A binder to this site on a serine kinase from Eubacteriales had to satisfy different kinds of chemistry at once: a cluster of carboxylates, several lysines, exposed backbone groups and a hydrophobic helical patch. Covering nonpolar surface is generally favorable, but burying charged or polar groups is costly unless new partners replace the water they lose.

The target sequence, possibly a single domain of the kinase, was: MVEKTVLLGKISDVKEFVKTVSEYGCDVDLISGKYIVDAKSIMGIFSLDLSKPILMRADCAEGDPLLADIDKFIFTAD

The starting binder was a nanobody (VHH): QVQLVESGGGLVQAGGSLRLSCAASGFTLSSRDSYWYRQAPGKEREWVAAIIFLLGIIEYADSVKGRFTISRDNAKNTVYLQMNSLKPEDTAVYYCYVTSFVRYWGQGTQVTVSA

Backbone model:
Amino acid sequence: MVEKTVLLGKISDVKEFVKTVSEYGCDVDLISGKYIVDAKSIMGIFSLDLSKPILMRADCAEGDPLLADIDKFIFTAD
Amino acid sequence: QVQLVESGGGLVQAGGSLRLSCAASGFTLSSRDSYWYRQAPGKEREWVAAIIFLLGIIEYADSVKGRFTISRDNAKNTVYLQMNSLKPEDTAVYYCYVTSFVRYWGQGTQVTVSA
């Protein structure tokens, strides 16, 4: 189980993120407040407030290639 | 009762064809994203094909492009994977995956391709 914070501020970000995550077999959730949606569902993701950083929770190993492939969406506060 | 049930797996010679079915009950497949994944022994589950409803997109893994076709019959509430020109490396358990807000996994169907 790995957690990251992601920012999906543009429609193109969402499309690319879903495509990337969907290529991996592990379950991935996005969590915003009390809402949990499947990160592999375009409709689910668009139901969230995408103006804010969102918690991603992936049921995968810490070194999984998925984590490298989504690195460009990872939000880090300065 | 909400479930996805895969069928159509089996043993086939290399170069042969199989059609997998994934029947949904308790919910409708229309307006949801549908995926096929597969898992060979000792390997991670890998993506095979997708119908992404909202984007109007059908996509395939590079290893199956031109050989496999994903389709959906809304009247029968069933998603299909037509697998042609099968290779031994296609041997795996094939899983149907349907998602919108809630994800559903099928239990899998074994496909074995002999040389």
């Amino acid at each position: 189980m790995v957690e990251k914070t992601v920012l999906l501020g543009k429609i193109s970000d969402v499309k690319e993120f879903v495509k990337t995550v969907s290529e991996y077999g592990c379950d991935v959730d996005l969590i915003s407040g009390k809402y949990i949606v499947d990160a592999k569902s375009i409709m689910g993701i668009f139901s969230l407030d995408l103006s804010k950083p969102i918690l991603m929770r992936a049921d995968c190993a810490e070194g999984d290639p998925l984590l490298a492939d989504i690195d460009k969406f990872i939000f880090t506060a300065d | 009762q909400v479930q996805l049930v895969e069928s159509g797996g089996g043993l086939v010679q290399a170069g042969g064809s199989l059609r997998l079915s994934c029947a949904a009950s308790g919910f409708t497949l229309s307006s949801r994203d549908s995926y096929w994944y597969r898992q060979a022994p000792g390997k991670e589950r890998e993506w095979v094909a997708a119908i992404i409803f909202l984007l109007g997109i059908i996509e395939y893994a590079d290893s199956v492009k031109g050989r496999f076709t994903i389709s959906r019959d809304n009247a029968k509430n069933t998603v299909y994977l037509q697998m042609n020109s099968l290779k031994p490396e296609d041997t795996a358990v094939y899983y149907c995956y349907v998602t919108s807000f809630v994800r559903y996994w099928g239990q899998g169907t074994q496909v074995t391709v002999s040389a």

Residues were numbered sequentially along each chain, not by an antibody scheme. All structures and binding outcomes described here were computational predictions, and none was measured.

In the starting model, the nanobody's CDR3 lay across target Asp27, Asp29 and Asp38 and reached Met43. CDR2 met target Lys15, Lys19, Ile42 and Met43, while CDR1 and framework residues faced target Ser22, Gly25 and Lys40. Each trial modified the working design, meaning the best nanobody so far, and was compared with it.

Trial 1, I58R in CDR2, was predicted to be strongly deleterious. Binder Ile58 had made no persistent contact with the target, yet the arginine variant could not be placed on it reliably. The contacts did not explain this result.

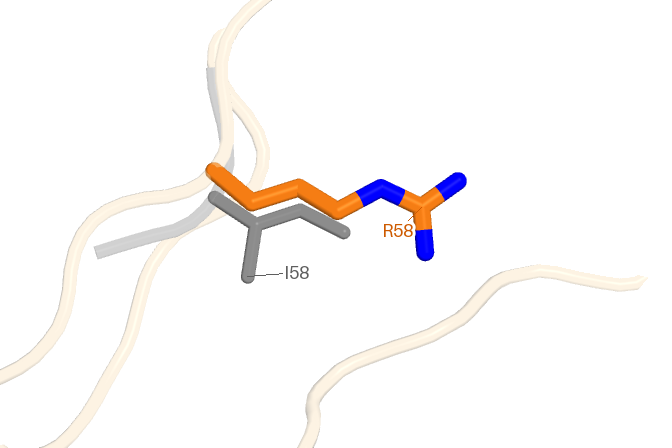
The I58R substitution, old side chain gray and new one orange, with no target residue (blue in these close-ups) near enough to be drawn. Throughout, dashed lines are the polar contacts of just the one model drawn; the text follows the consensus of the predictions, so the two can differ.

In trial 2, I57T in CDR2 improved the modelled interface and was carried forward. Neither isoleucine nor threonine held a contact with the target, although binder Phe101 gained a hydrogen bond between its backbone and that of target Asp38. Any benefit of the smaller, more polar side chain was presumably indirect.

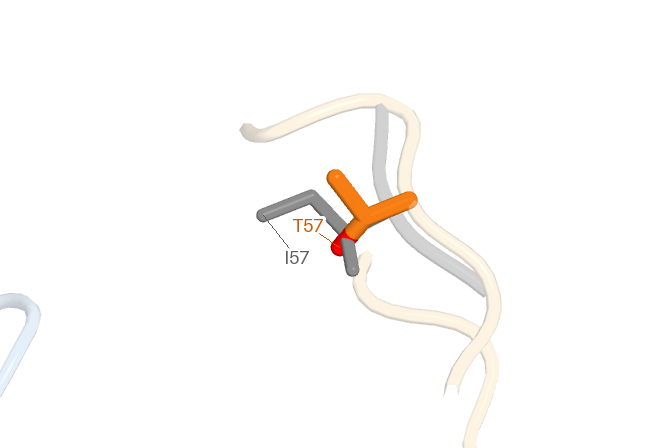
The I57T substitution, with no target residue close enough to appear.

Trial 3 introduced R103G in CDR3 and ranked far worse. Binder Arg103 had formed salt bridges with target Asp27, Asp29 and Asp38 and a hydrogen bond to the backbone of target Val28, whereas glycine only grazed Asp38. Removing the side chain probably left the acidic cluster without a countercharge.

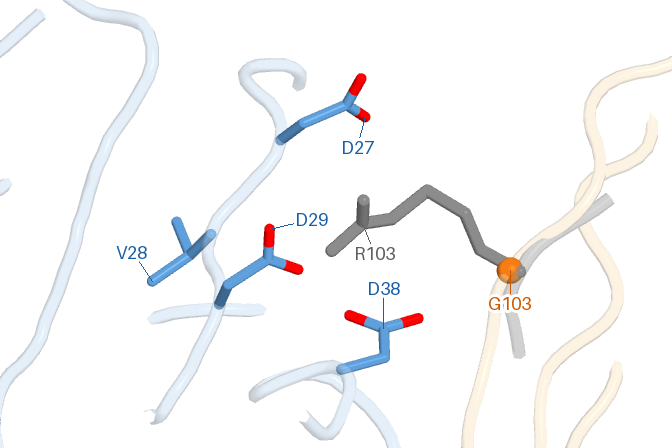
R103G with target Asp27, Val28, Asp29 and Asp38.

The CDR2 pair F53N+L55V, in trial 4, underperformed badly in silico. Binder Phe53 had rested against target Met43, a contact that asparagine did not maintain. Binder Leu55 had touched target Lys15 and Ile42, but the shorter valine reached only Lys15. The backbone bond from binder Phe101 to target Asp38 also disappeared. Poorer coverage of the hydrophobic patch was a plausible cause, though neither substitution was tested alone.

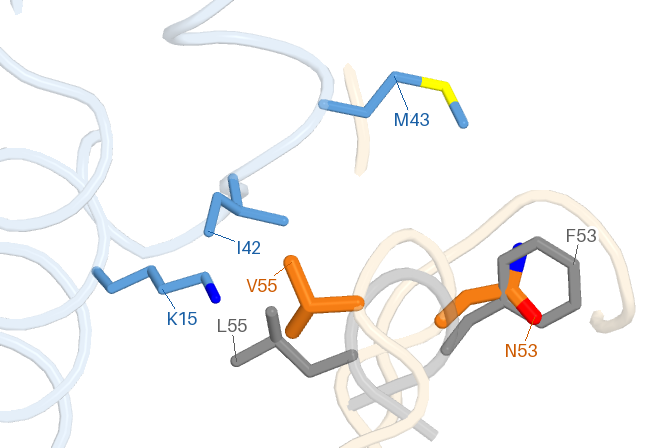
F53N+L55V with target Lys15, Ile42 and Met43.

Trial 5, Y35L in CDR1, was predicted to be roughly neutral, and the tyrosine was retained. Binder Tyr35 had lain against target Ser22 and hydrogen-bonded to it and to the backbone of target Lys40. Leucine kept none of this. Those bonds may have done little more than repay the cost of stripping water from the polar groups.

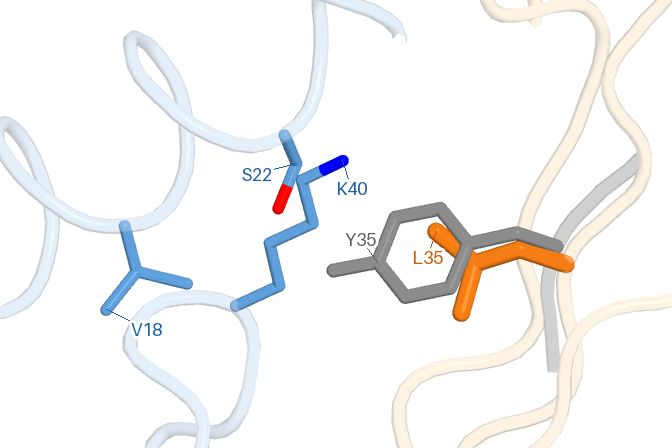
Y35L with target Val18, Ser22 and Lys40.

With T99H in CDR3, trial 6, the modelled interface deteriorated sharply. Binder Thr99 had hydrogen-bonded to target Asp38 while fitting against Asp38 and Ser41, and the histidine variant gave no dependable binding geometry. An imidazole ring can also form hydrogen bonds, but it may have been too large for this space.

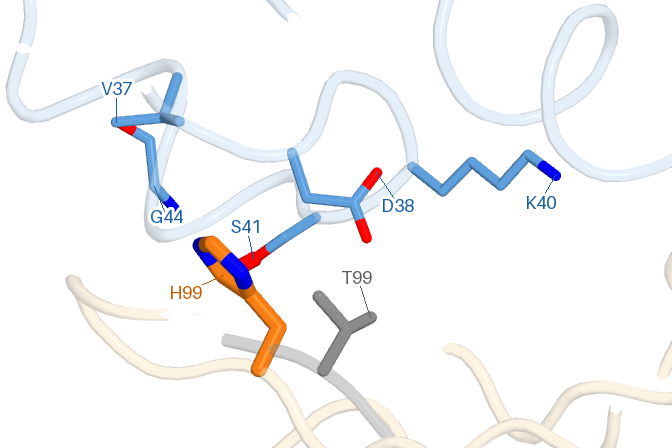
T99H with target Val37, Asp38, Lys40, Ser41 and Gly44.

In trial 7, R103N was expected to hurt binding severely. The arginine's salt bridges to the target aspartates were given up, and no convincing complex emerged. Asparagine is polar but short and neutral, which suggested that hydrogen-bonding capacity alone was insufficient at this CDR3 position.

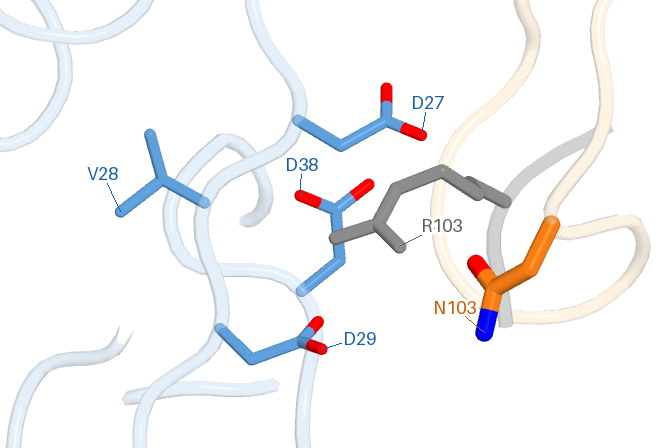
The R103N variant laid onto the working design's pose, with target Asp27, Val28, Asp29 and Asp38.

Trial 8, I52L in CDR2, ranked far worse. Binder Ile52 had made only marginal contact with target Ile42, yet its isomer left the nanobody's placement uncertain. The different branching may have disturbed the loop, but so faint a contact could not account for the size of the effect.

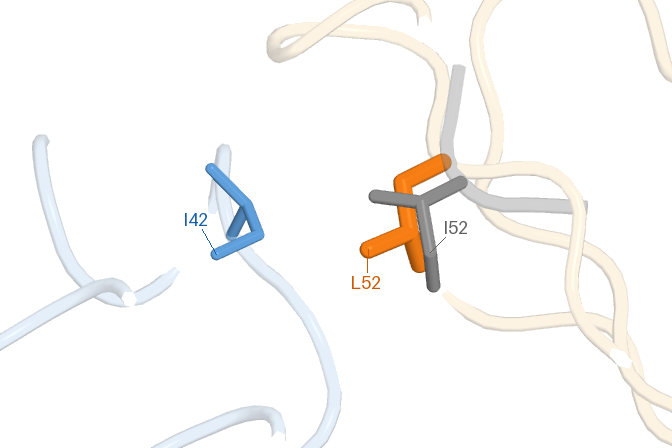
I52L beside target Ile42.

Trial 9 combined CDR2 and CDR3 substitutions as L54V+F101L and underperformed by a wide margin in silico. Binder Leu54 had contacted target Ile42 and Phe46, while valine contacted Ile42 and Met43. Binder Phe101 had covered target Met43, Gly44 and Ser47, whereas leucine merely brushed that area and lost the backbone bond to target Asp38. A flat ring may suit the surface left open by a glycine, but the effects of the two substitutions could not be separated.

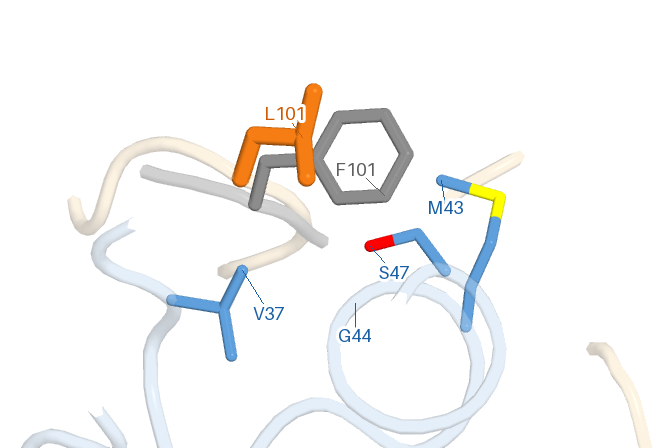
F101L with target Val37, Met43, Gly44 and Ser47.

In trial 10, I52F outperformed the working design in silico and was adopted alongside I57T. Where isoleucine had scarcely reached target Ile42, the phenyl ring settled against target Val18. Binder Asp33 gained a hydrogen bond to the backbone of target Ile42, and binder Tyr35 and Trp47 gained packing against target Lys40 and Ser22, respectively, although binder Phe101 lost its backbone bond to target Asp38. Since leucine had fared poorly here, the ring's reach and shape probably mattered more than hydrophobicity alone.

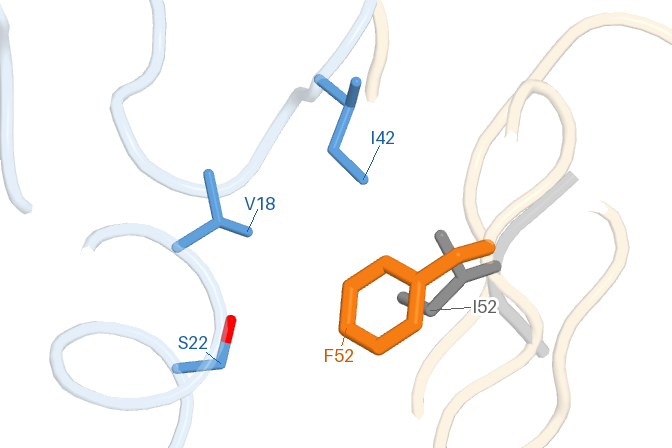
I52F with target Val18, Ser22 and Ile42.

Trial 11, R103K, was predicted to be highly deleterious. Lysine kept a salt bridge with target Asp29 and still touched Asp38, but it no longer paired with the charges of Asp27 or Asp38 or bonded to the Val28 backbone. Among other losses, binder Trp105 gave up its hydrogen bond to target Asp27. Positive charge was apparently not enough, as a compact ammonium group cannot span several acceptors as readily as arginine's broad guanidinium.

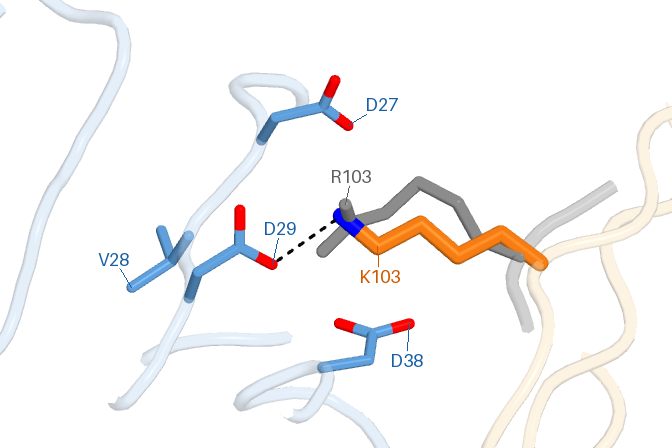
R103K with target Asp27, Val28, Asp29 and Asp38.

R103V, in trial 12, ranked far below the working design. The variant had no well-defined position on the target. A short, nonpolar side chain offers carboxylates neither charge nor hydrogen bonds, so valine presumably could not replace the arginine at the acidic cluster.

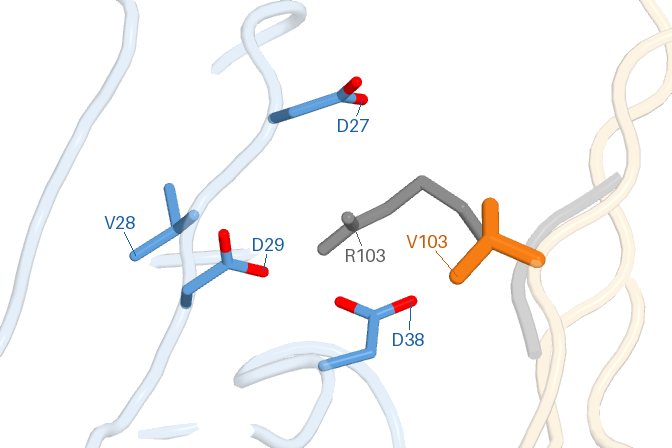
The R103V variant laid onto the working design's pose, with target Asp27, Val28, Asp29 and Asp38.

Trial 13 placed E59Y in CDR2, and the modelled interface deteriorated greatly. Binder Glu59 had lain along target Lys19 and formed a salt bridge with it, but with tyrosine the complex could not be modelled with confidence. The lost charge and the added bulk may both have contributed.

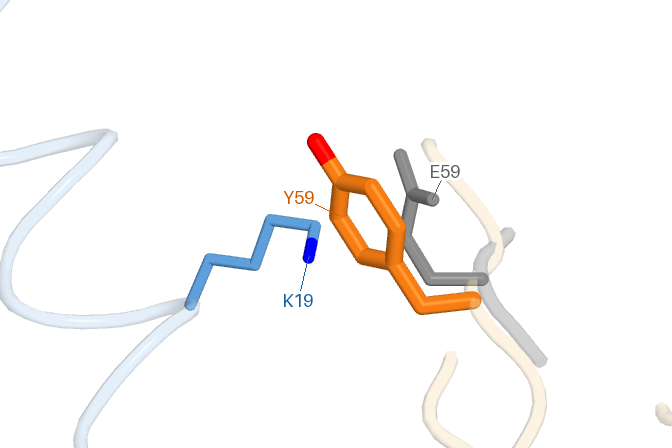
E59Y beside target Lys19.

In trial 14, R32A in CDR1 was predicted to be beneficial and joined the working design. Neither side chain engaged the target consistently, but contacts shifted elsewhere. The backbone of binder Phe101 gained hydrogen bonds to target Asp38 and Ser41, while binder Ser100 lost its backbone bond to Ser41, and binder Glu59 and Thr99 lost some packing. Removing the long, charged side chain may have let CDR3 settle differently.

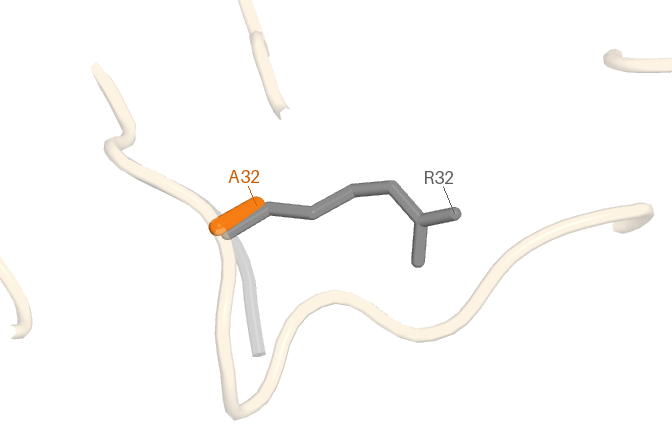
The R32A substitution, with no target residue near enough to be shown.

Trial 15, Y97R in CDR3, underperformed heavily in silico. Binder Tyr97 had hydrogen-bonded to target Asp38 and leaned against target Lys40. Arginine gained salt bridges with target Asp27 and Asp38, but it also brought its positive charge close to Lys40, against which binder Tyr35 no longer packed. Repulsion and the loss of the ring probably outweighed the new ion pairs.

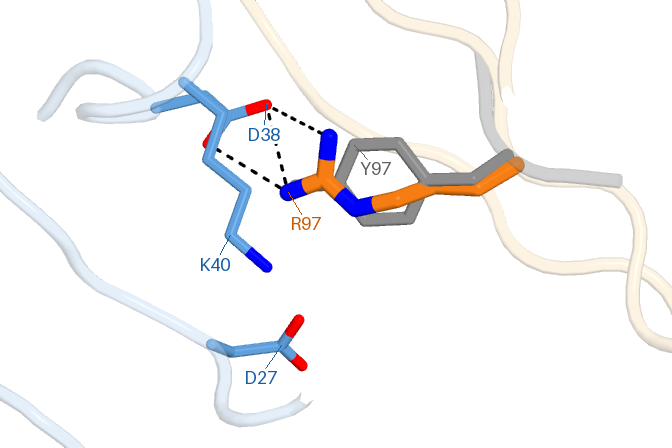
Y97R with target Asp27, Asp38 and Lys40.

Y97N, in trial 16, was expected to hurt binding greatly. Asparagine maintained neither the hydrogen bond to target Asp38 nor the packing against target Lys40. Taken with the arginine result, this suggested that the position needed a long, uncharged side chain able to serve an acidic and a basic neighbor together.

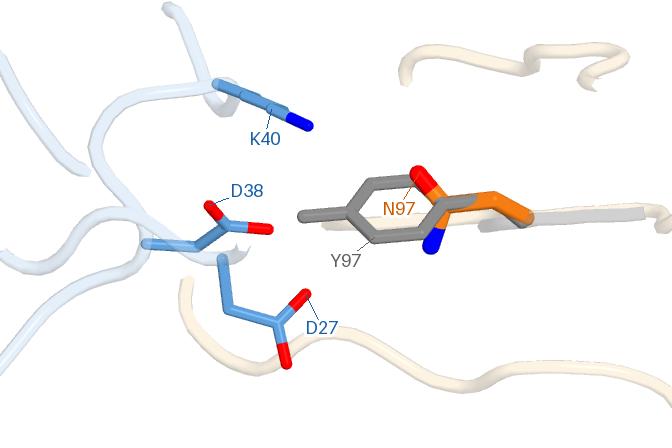
Y97N with target Asp27, Asp38 and Lys40.

Trial 17 introduced E59N and ranked worse. The salt bridge to target Lys19 dwindled to a glancing contact, and binder Phe52, which by then also lay against that lysine, lost its packing there. Both neutral replacements of Glu59 had thus underperformed, pointing to a role for the charge, with the smaller residue better tolerated.

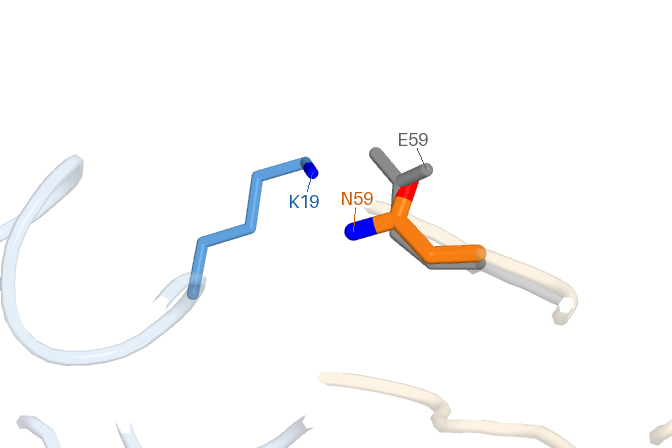
E59N beside target Lys19.

With T57Y, trial 18, the modelled interface deteriorated. Binder Thr57 had sat just within reach of target Lys19, and tyrosine found no lasting partner. That lysine lost both its salt bridge with binder Glu59 and its packing with binder Phe52, and binder Leu54 shifted from target Met43 to Phe46. The bulky ring seemed to unsettle its neighbors, consistent with the earlier preference for threonine over isoleucine.

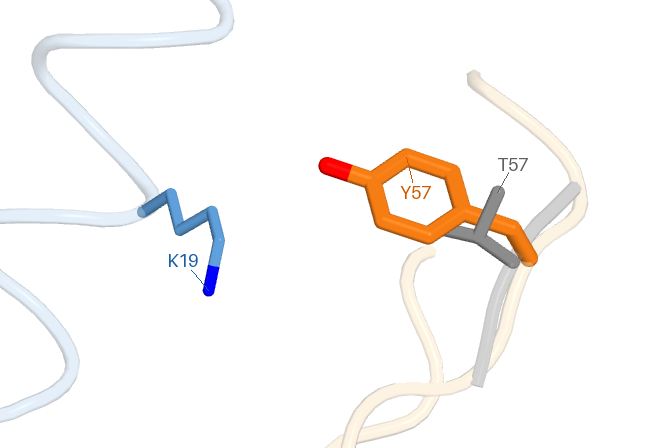
T57Y beside target Lys19.

Trial 19, I58R+S100L, ranked better, and both substitutions were kept. In CDR3, binder Ser100 had only skimmed target Ser41 and Met43, whereas leucine packed against Met43, a good nonpolar match. Binder position 58 remained without a regular target contact, and binder Phe52 lost its contact with target Val18. The new leucine packing was a plausible explanation, but S100L was never tested alone, and the poor result for I58R alone came from an earlier background, so neither could be given the credit.

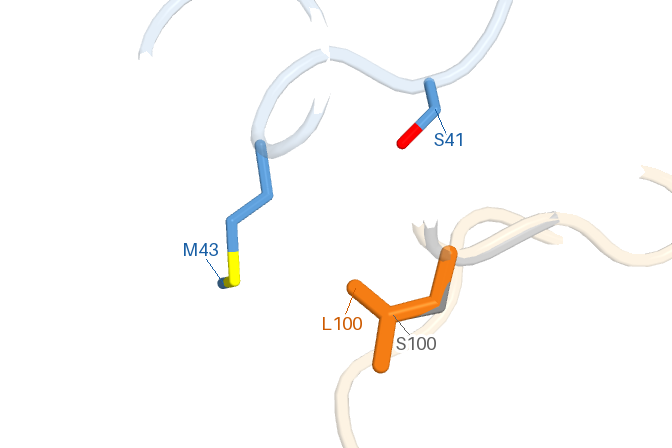
S100L with target Ser41 and Met43.

The best design overall carried R32A+I52F+I57T+I58R+S100L. It ranked far better than the starting nanobody, and its interface was predicted with confidence.

Its sequence was: QVQLVESGGGLVQAGGSLRLSCAASGFTLSSADSYWYRQAPGKEREWVAAIFFLLGTREYADSVKGRFTISRDNAKNTVYLQMNSLKPEDTAVYYCYVTLFVRYWGQGTQVTVSA

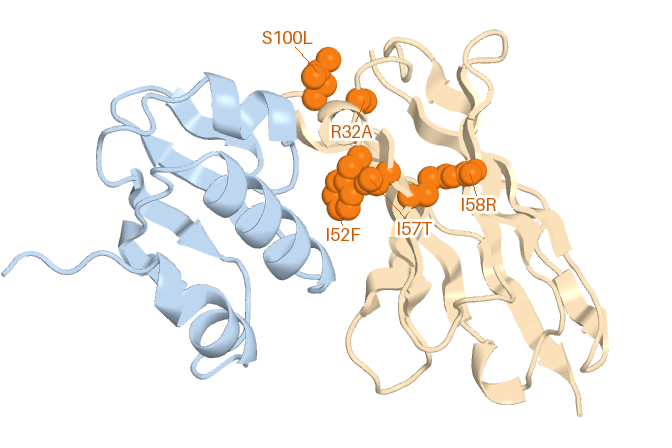
The whole final complex, with the target pale blue, the binder pale orange and the side chains that differ from the start as orange spheres.

At the target's charged surface, the predictions favored precisely matched side chains. Binder position 103 needed arginine to span target Asp27, Asp29 and Asp38, and even lysine was a poor substitute. Binder Tyr97 suited the junction of target Asp38 and Lys40, the small hydroxyl-bearing Thr99 fitted beside target Asp38 and Ser41, and binder Glu59 supplied the countercharge for target Lys19. Binder Tyr35, despite its hydrogen bonds, could be exchanged for leucine with little predicted effect.

Over the helices, the predictions favored large nonpolar side chains. In the final model, binder Phe52 lay against target Lys19, Ser22 and Ile42, while binder Phe53, Leu54, Leu55, Leu100 and Phe101 covered the patch around target Ile42 and Met43, although the evidence for this latter group came only from paired substitutions. At the margins, small residues were preferred, alanine at binder position 32 and threonine at 57. The changes to avoid, on these predictions, were trimming the hydrophobic cover, using leucine at binder position 52, neutralizing Arg103 or Glu59, adding bulk at 57 or 99, and replacing Tyr97 with a short side chain or a positive charge next to target Lys40.